# Reading a minibinder interface on SsrA-binding protein

The binder covers a surface of SsrA-binding protein from Streptococcus equi subsp. zooepidemicus where strands, loops and helices meet, mixing nonpolar patches with many lysines and arginines.

Target sequence: MAKGEGNVLAQHKKARHDYHIVETVEAGIVLTGTEIKSVRAARIQLKDGFAQIKNGEAWLVNVHIAPFEQGNIWNADPERTRKLLLKKREIQHLADELKGTGMTLVPLKVYLKDGFAKVLIGLAKGKHDYDKRESIKRREQDRDIRRVMKSVNRR

Starting minibinder, 74 residues: MLDKYLAKWLDAIADEGDSEKAVRAYEALQRLYNLVGNPDDDSEEDYQEAVSNLAYILKNDYPQYYDQFIEAVQ

A model of the two together, with the target as the first chain:
Amino acid sequence: MAKGEGNVLAQHKKARHDYHIVETVEAGIVLTGTEIKSVRAARIQLKDGFAQIKNGEAWLVNVHIAPFEQGNIWNADPERTRKLLLKKREIQHLADELKGTGMTLVPLKVYLKDGFAKVLIGLAKGKHDYDKRESIKRREQDRDIRRVMKSVNRR
Amino acid sequence: MLDKYLAKWLDAIADEGDSEKAVRAYEALQRLYNLVGNPDDDSEEDYQEAVSNLAYILKNDYPQYYDQFIEAVQ
């Protein structure tokens, strides 16, 4: 089965604008029954989410799944941290890639396969860090050009 | 056909709400389903662990699914 194929429920629209995506991996998500119902109704938001590797496990943080509308007081916290399901080899690989690199894991989209929720996780390098450096360099060059032009125009 | 049984059982158990036994079953079902969808040689240990865990949960908490599960994973 190809990664990212399925009934798409949510996408992280700004991820490809904010990040250079180095690679992707498909993960399962451990959900409660009420969360499964909410996700199937596309009531999930990825915009502020990220993933972490901690103690050999992968975790999806800051993703909102709306409460399921039945007045059930047992609905999970909409913003609880959730376990991601990846193979042990995949977790180790991502942990190695993240180590000392300043990269992050971002959820790119959520979709259904046979009623199970899947999330496409991107290994992401921030465009901001090197874009900032290039912007600073360009501003310094522009400032230098203006200084040169001023000295030429003095007479 | 294991994927079809897992999906059917997920639906049935999800309708029960969020009891402690149902939540354990959701995790076990989701773990095994994730491995069935992405098989490779390096995941065999993970697969056998997921099968054993789901078998334990089904035998104790959802025995109506146990025999069908054991037959499906042979």

All structures and outcomes here are computed predictions, untested by experiment. Each mutant is built on and compared with the template, the best design so far. Swaps are always in the binder, and target residues are labelled as such.

## N38→D

Problem: In a binder loop, N38 hydrogen-bonds through its backbone to target K87. Does the N38→D mutant bind less or more avidly than the template?

Solution: Less avidly, by prediction. D38 keeps that bond and adds salt bridges to target K3 and K87, but sits near target E90, whose like charge may outweigh them.

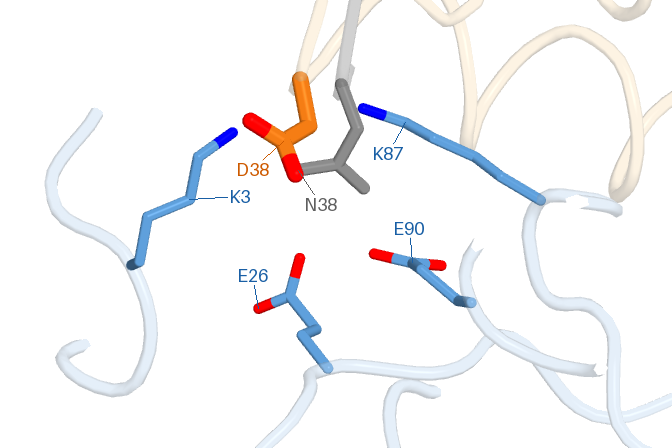
N38→D near target K3, K87 and E90, with the old side chain gray, the new one orange and target residues blue. Here and below, any dashes link polar atoms that lie close in one sampled model; only those that persist from model to model count as bonds in the text.

## R31→Q

Problem: R31, in helix 2, rests on target L85 near the like-charged K83. Up, down or flat: where does R31→Q send predicted binding?

Solution: Flat. Glutamine still touches target L85, and removing the charge brings no net benefit. R31 stays.

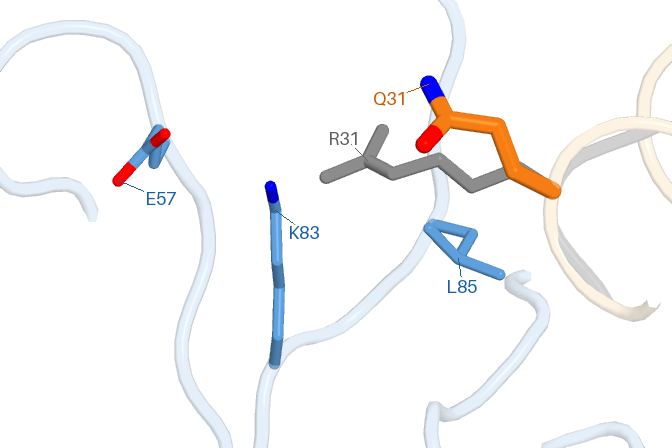
R31→Q beside target E57, K83 and L85.

## E20→P, N34→F and D46→E

Problem: In helix 2, E20 has no lasting target contact, while N34 hydrogen-bonds to target G28, L85 and K118. In helix 3, D46 grips target K88. What is the expected effect of E20→P, N34→F and D46→E together?

Solution: They are expected to enhance binding greatly, and all enter the template. F34 lies against target A27, L85 and L86, P20 stays clear, and E46 holds target K88 without the salt bridge. Covering the nonpolar patch is a plausible cause, though no swap is tested alone.

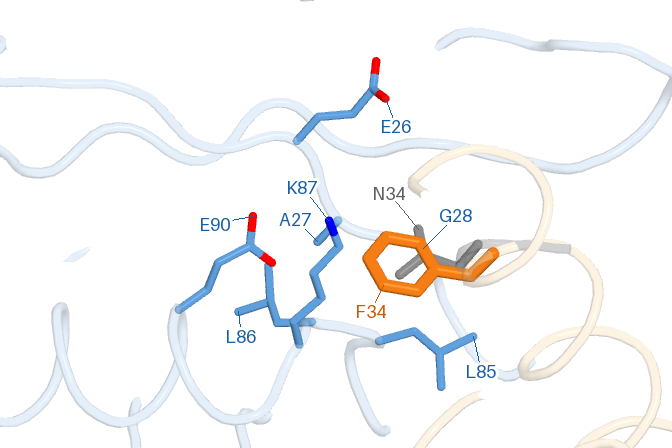
N34→F among target A27, L85 and L86.

## S43→D

Problem: Loop residue S43 touches target K87. Does S43→D reduce the binder's hold?

Solution: Yes, the modelled hold is reduced. D43 forms a salt bridge with target K87 while binder D40 loses its own, so the new charge may merely compete with its neighbour.

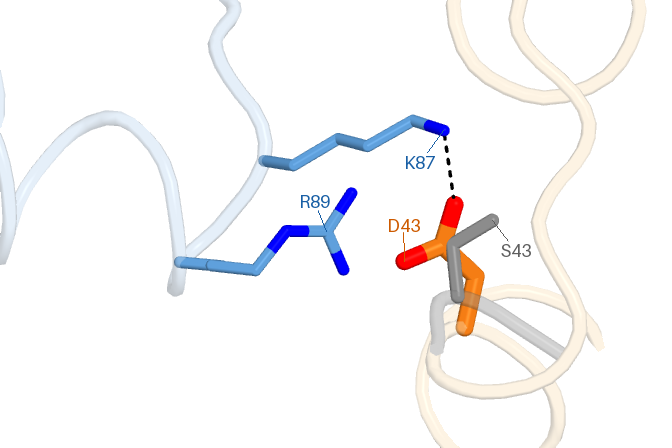
S43→D beside target K87 and R89.

## R31→Y

Problem: R31 still lies on target L85, near K83. Does the R31→Y mutant bind less or more avidly?

Solution: Less avidly, the prediction says. Tyrosine keeps the target L85 contact and adds none. Binder D42 loses its salt bridge to target R89, but nothing local explains the decline.

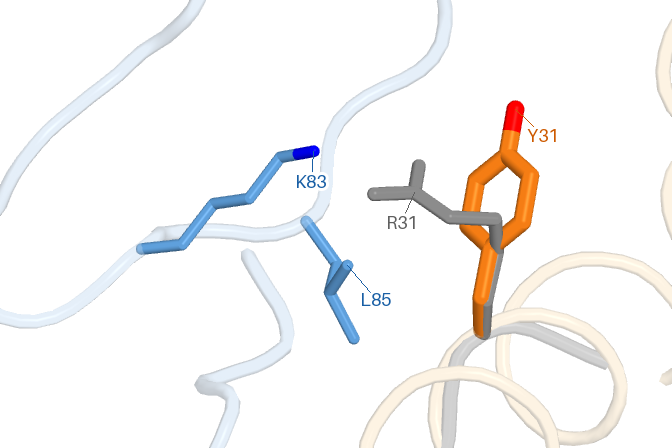
R31→Y beside target K83 and L85.

## A7→K, D15→W and D18→L

Problem: In helix 1, A7 touches target F116 and D15 pairs with target K37. Loop residue D18 hydrogen-bonds to target T32, G33 and T34. Is binding up, down or flat with A7→K, D15→W and D18→L?

Solution: Flat, as computed, so none is kept. K7 nears the like-charged target R40, W15 spreads over target K37, F68 and their neighbours, and L18 meets target T32, W74 and A76. Added packing may offset the lost polar bonds.

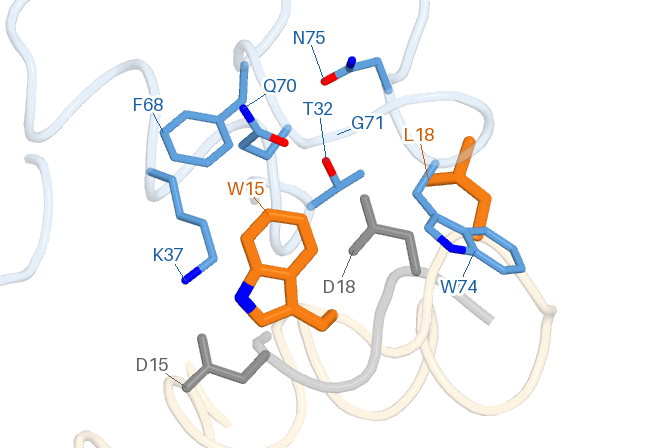
D15→W and D18→L among target T32, K37, F68 and W74.

## D18→T

Problem: D18 bonds to target T32, G33 and T34. What should we expect from D18→T?

Solution: It is expected to diminish binding. Threonine bonds to target N75 instead. Aspartate probably suits this spot because the start of a target helix offers hydrogen-bond donors and favors negative charge.

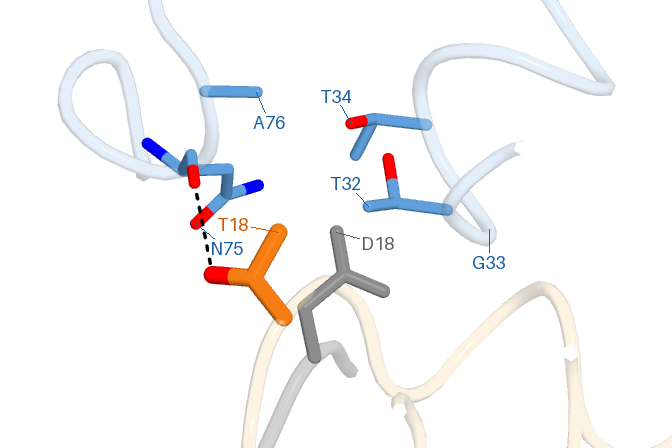
D18→T near target T32, T34 and N75.

## D18→S

Problem: D18→S puts a small hydroxyl in place of the carboxylate bonded to target T32, G33 and T34. Does it loosen the hold?

Solution: Yes, the predicted hold loosens. Serine still bonds to target T32 and T34 and reaches W74, suggesting that neutral hydrogen bonds cannot replace the carboxylate.

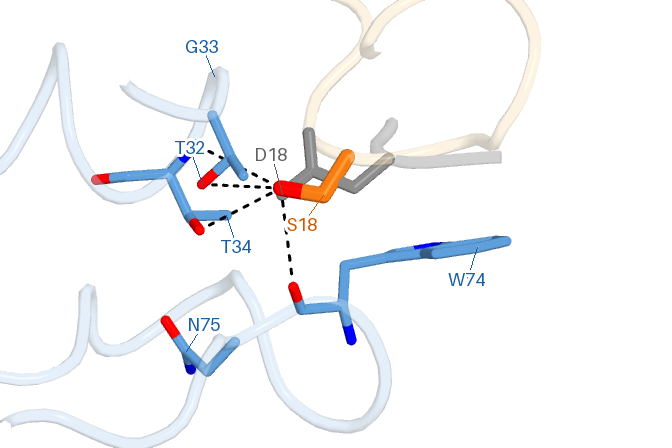
D18→S near target T32, T34 and W74.

## D11→K

Problem: D11, in helix 1, forms a salt bridge with target R40. Does the D11→K mutant bind less or more avidly?

Solution: About equally avidly, by prediction, and D11 stays. Lysine finds no stable partner, and the binder shifts to touch target W74 with S19 and P20. The bridge appears dispensable.

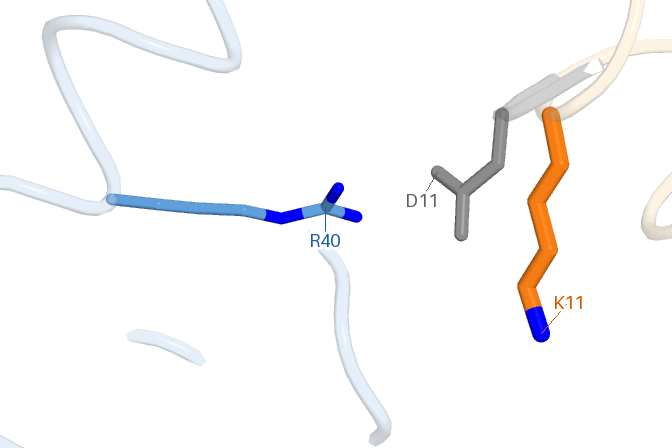
D11→K beside target R40.

## F34→Y

Problem: F34 covers target A27, L85 and L86. Does F34→Y send binding up or down, or leave it flat?

Solution: Predicted binding is flat, and F34 stays. Tyrosine keeps those contacts and adds hydrogen bonds to target E26 and E90, which may only repay the cost of taking its hydroxyl out of water.

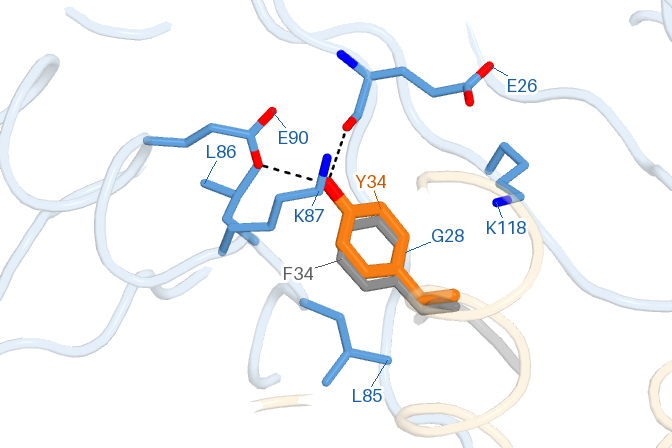
F34→Y among target E26, L85, L86 and E90.

## D11→Q, D18→L and Q30→W

Problem: D11 pairs with target R40, and D18 bonds around target T32. In helix 2, Q30 touches target V30 and F116 and hydrogen-bonds to the target L31 backbone. What is expected of D11→Q, D18→L and Q30→W?

Solution: They are expected to diminish binding greatly. The binder cannot be placed reliably, so its contacts are unknown. Crowding by tryptophan is a reasonable suspect, but that swap is not isolated.

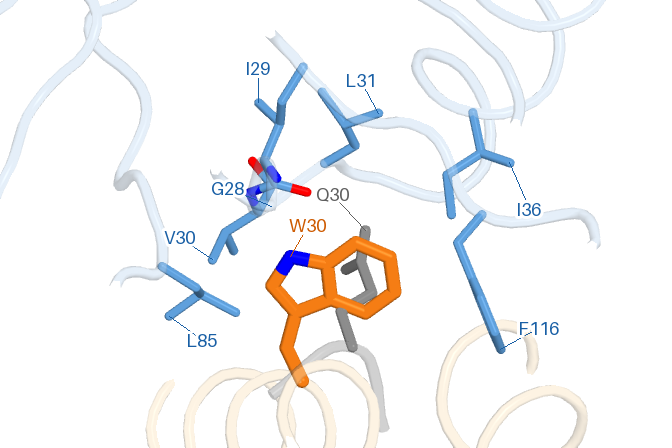
Q30→W with target V30, L31 and F116.

## D18→Y

Problem: D18 sits against target T32, G33 and T34. Does the bulkier D18→Y weaken the hold?

Solution: Yes, the computed hold weakens. The ring lies on target N72, I73 and W74 instead, apparently a poor exchange for aspartate's hydrogen bonds.

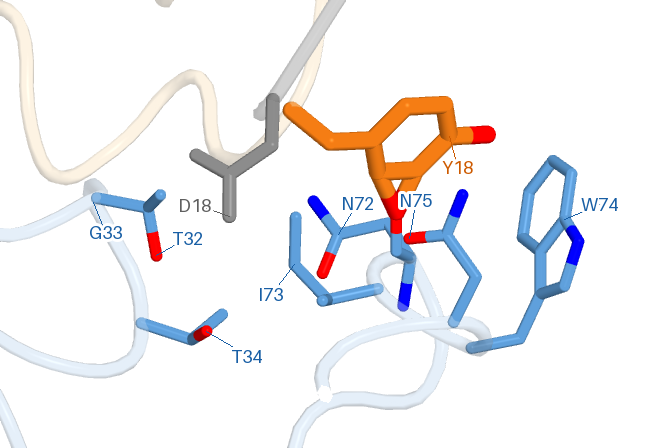
D18→Y near target T32, N72, I73 and W74.

## G37→D

Problem: G37, at the end of helix 2, makes no consistent target contact. Does the G37→D mutant bind less or more avidly?

Solution: More avidly, by prediction, and D37 joins the template. It forms salt bridges with target K113 and K118 without displacing other contacts, which likely outweighs repulsion from target E26.

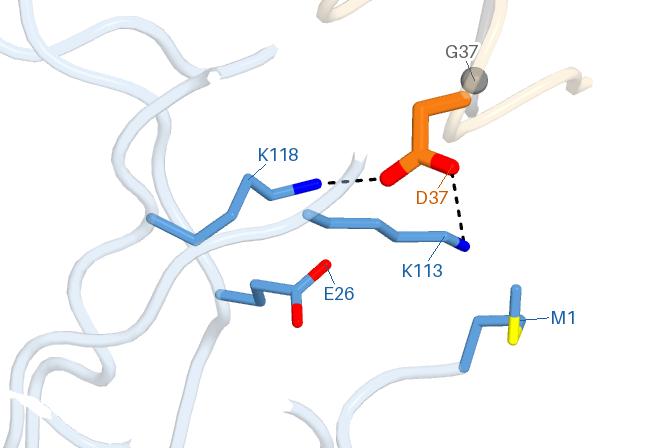
G37→D among target E26, K113 and K118.

## L29→I

Problem: L29, in helix 2, only grazes target F116. Up, down or flat with L29→I?

Solution: Modelled binding is flat. Isoleucine meets target F116 more fully, but the difference seems too small to matter. L29 stays.

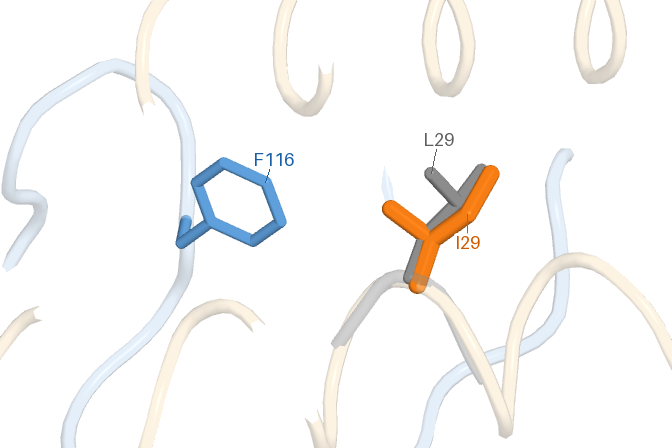
L29→I beside target F116.

## A7→I

Problem: In this template, A7 just brushes target D114 and F116. What effect should A7→I have?

Solution: It is expected to enhance binding and is carried forward. Isoleucine settles on target G115 and F116, probably covering surface that alanine is too short to bury.

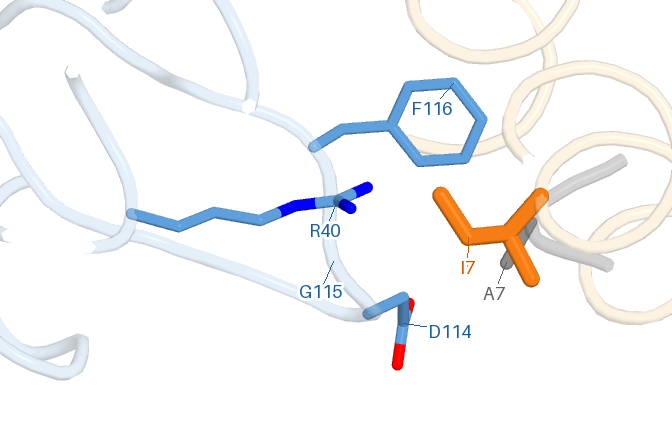
A7→I near target D114, G115 and F116.

## R31→Y alongside I7 and D37

Problem: R31 still touches target L85 near K83. Does R31→Y reduce the updated template's hold?

Solution: Yes, the predicted hold is again reduced. Tyrosine touches only target L85, and binder E27 loses its packing against target K83. The ring may fit less comfortably than a flexible chain.

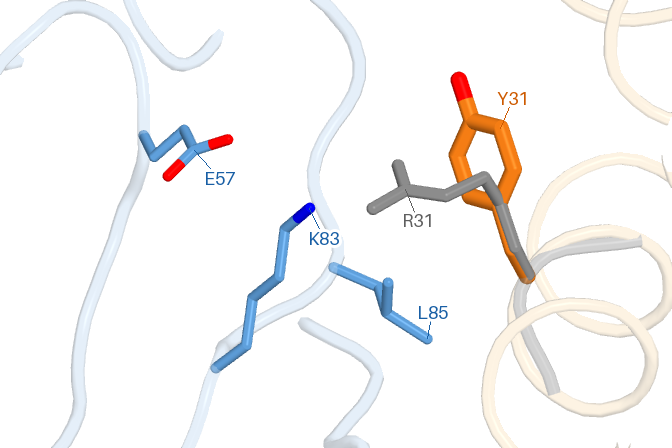
R31→Y beside target E57, K83 and L85.

## Y26→L

Problem: Y26, in helix 2, leans on target T32 and G33. Does the Y26→L mutant bind less or more avidly?

Solution: Slightly more avidly, as modelled, and it becomes the template. Leucine keeps the target T32 contact, while binder V23 and D18 gain packing on target T32 and T34, respectively. A smaller side chain may let them settle closer.

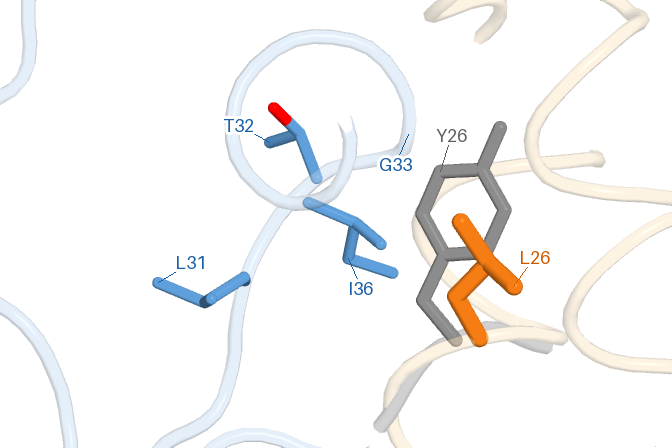
Y26→L near target T32, G33 and I36.

## A22→S, L26→N and F34→D

Problem: Along helix 2, A22 has no regular target partner, L26 touches target T32, and F34 covers target A27, L85 and L86. Up, down or flat with A22→S, L26→N and F34→D?

Solution: Predicted binding goes down. S22 stays clear, N26 hardly reaches the target, and D34 pairs with target K118 but leaves target A27 and L86. Lost nonpolar packing is a likely cause, though no single swap can be blamed.

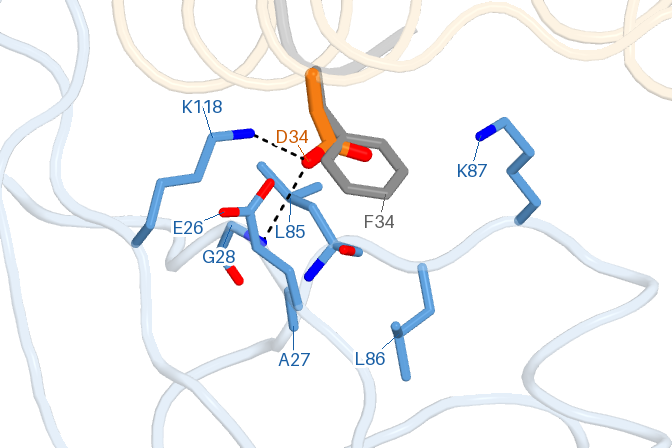
F34→D among target A27, L85, L86 and K118.

## D11→M

Problem: D11 retains its salt bridge to target R40. What is the expected effect of D11→M?

Solution: It is expected to have essentially no effect, so D11 stays. Methionine rests against target R40, again suggesting that the charge pair is optional.

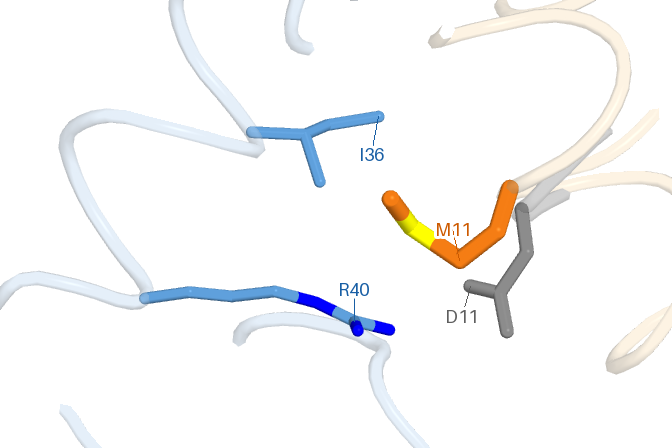
D11→M near target I36 and R40.

## What this target wants from a binder

The best design carries A7→I, E20→P, Y26→L, N34→F, G37→D and D46→E. It is predicted to bind far better than the start, with a confidently modelled interface.

Final sequence: MLDKYLIKWLDAIADEGDSPKAVRALEALQRLYFLVDNPDDDSEEEYQEAVSNLAYILKNDYPQYYDQFIEAVQ

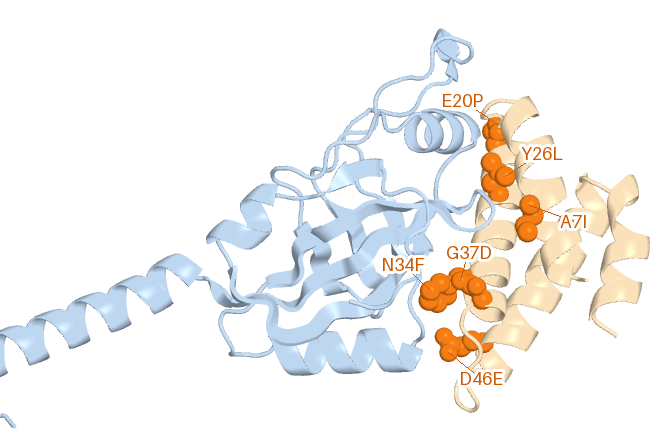
The final complex, with the target pale blue, the binder pale orange and side chains that differ from the start as orange spheres.

The predictions favor a nonpolar centre: an aromatic ring at binder position 34 over target A27, L85 and L86, isoleucine at 7 near target D114 and F116, and, slightly, leucine over tyrosine at 26. Binder L10, L29 and Y33 also surround target F116.

Among polar contacts, they favor aspartate at 18 for target T32, G33 and T34, and at 37 for target K113 and K118. The best design also keeps Q30 bonded to the target backbone, while position 11 tolerates lysine or methionine.

They disfavor tyrosine at 31, replacing D18 alone with threonine, serine or tyrosine, and the combinations containing W30 or D34. Extra aspartates at 38 and 43 also fare worse. Even on this lysine-rich surface, a new salt bridge seems to help only when its surroundings suit it.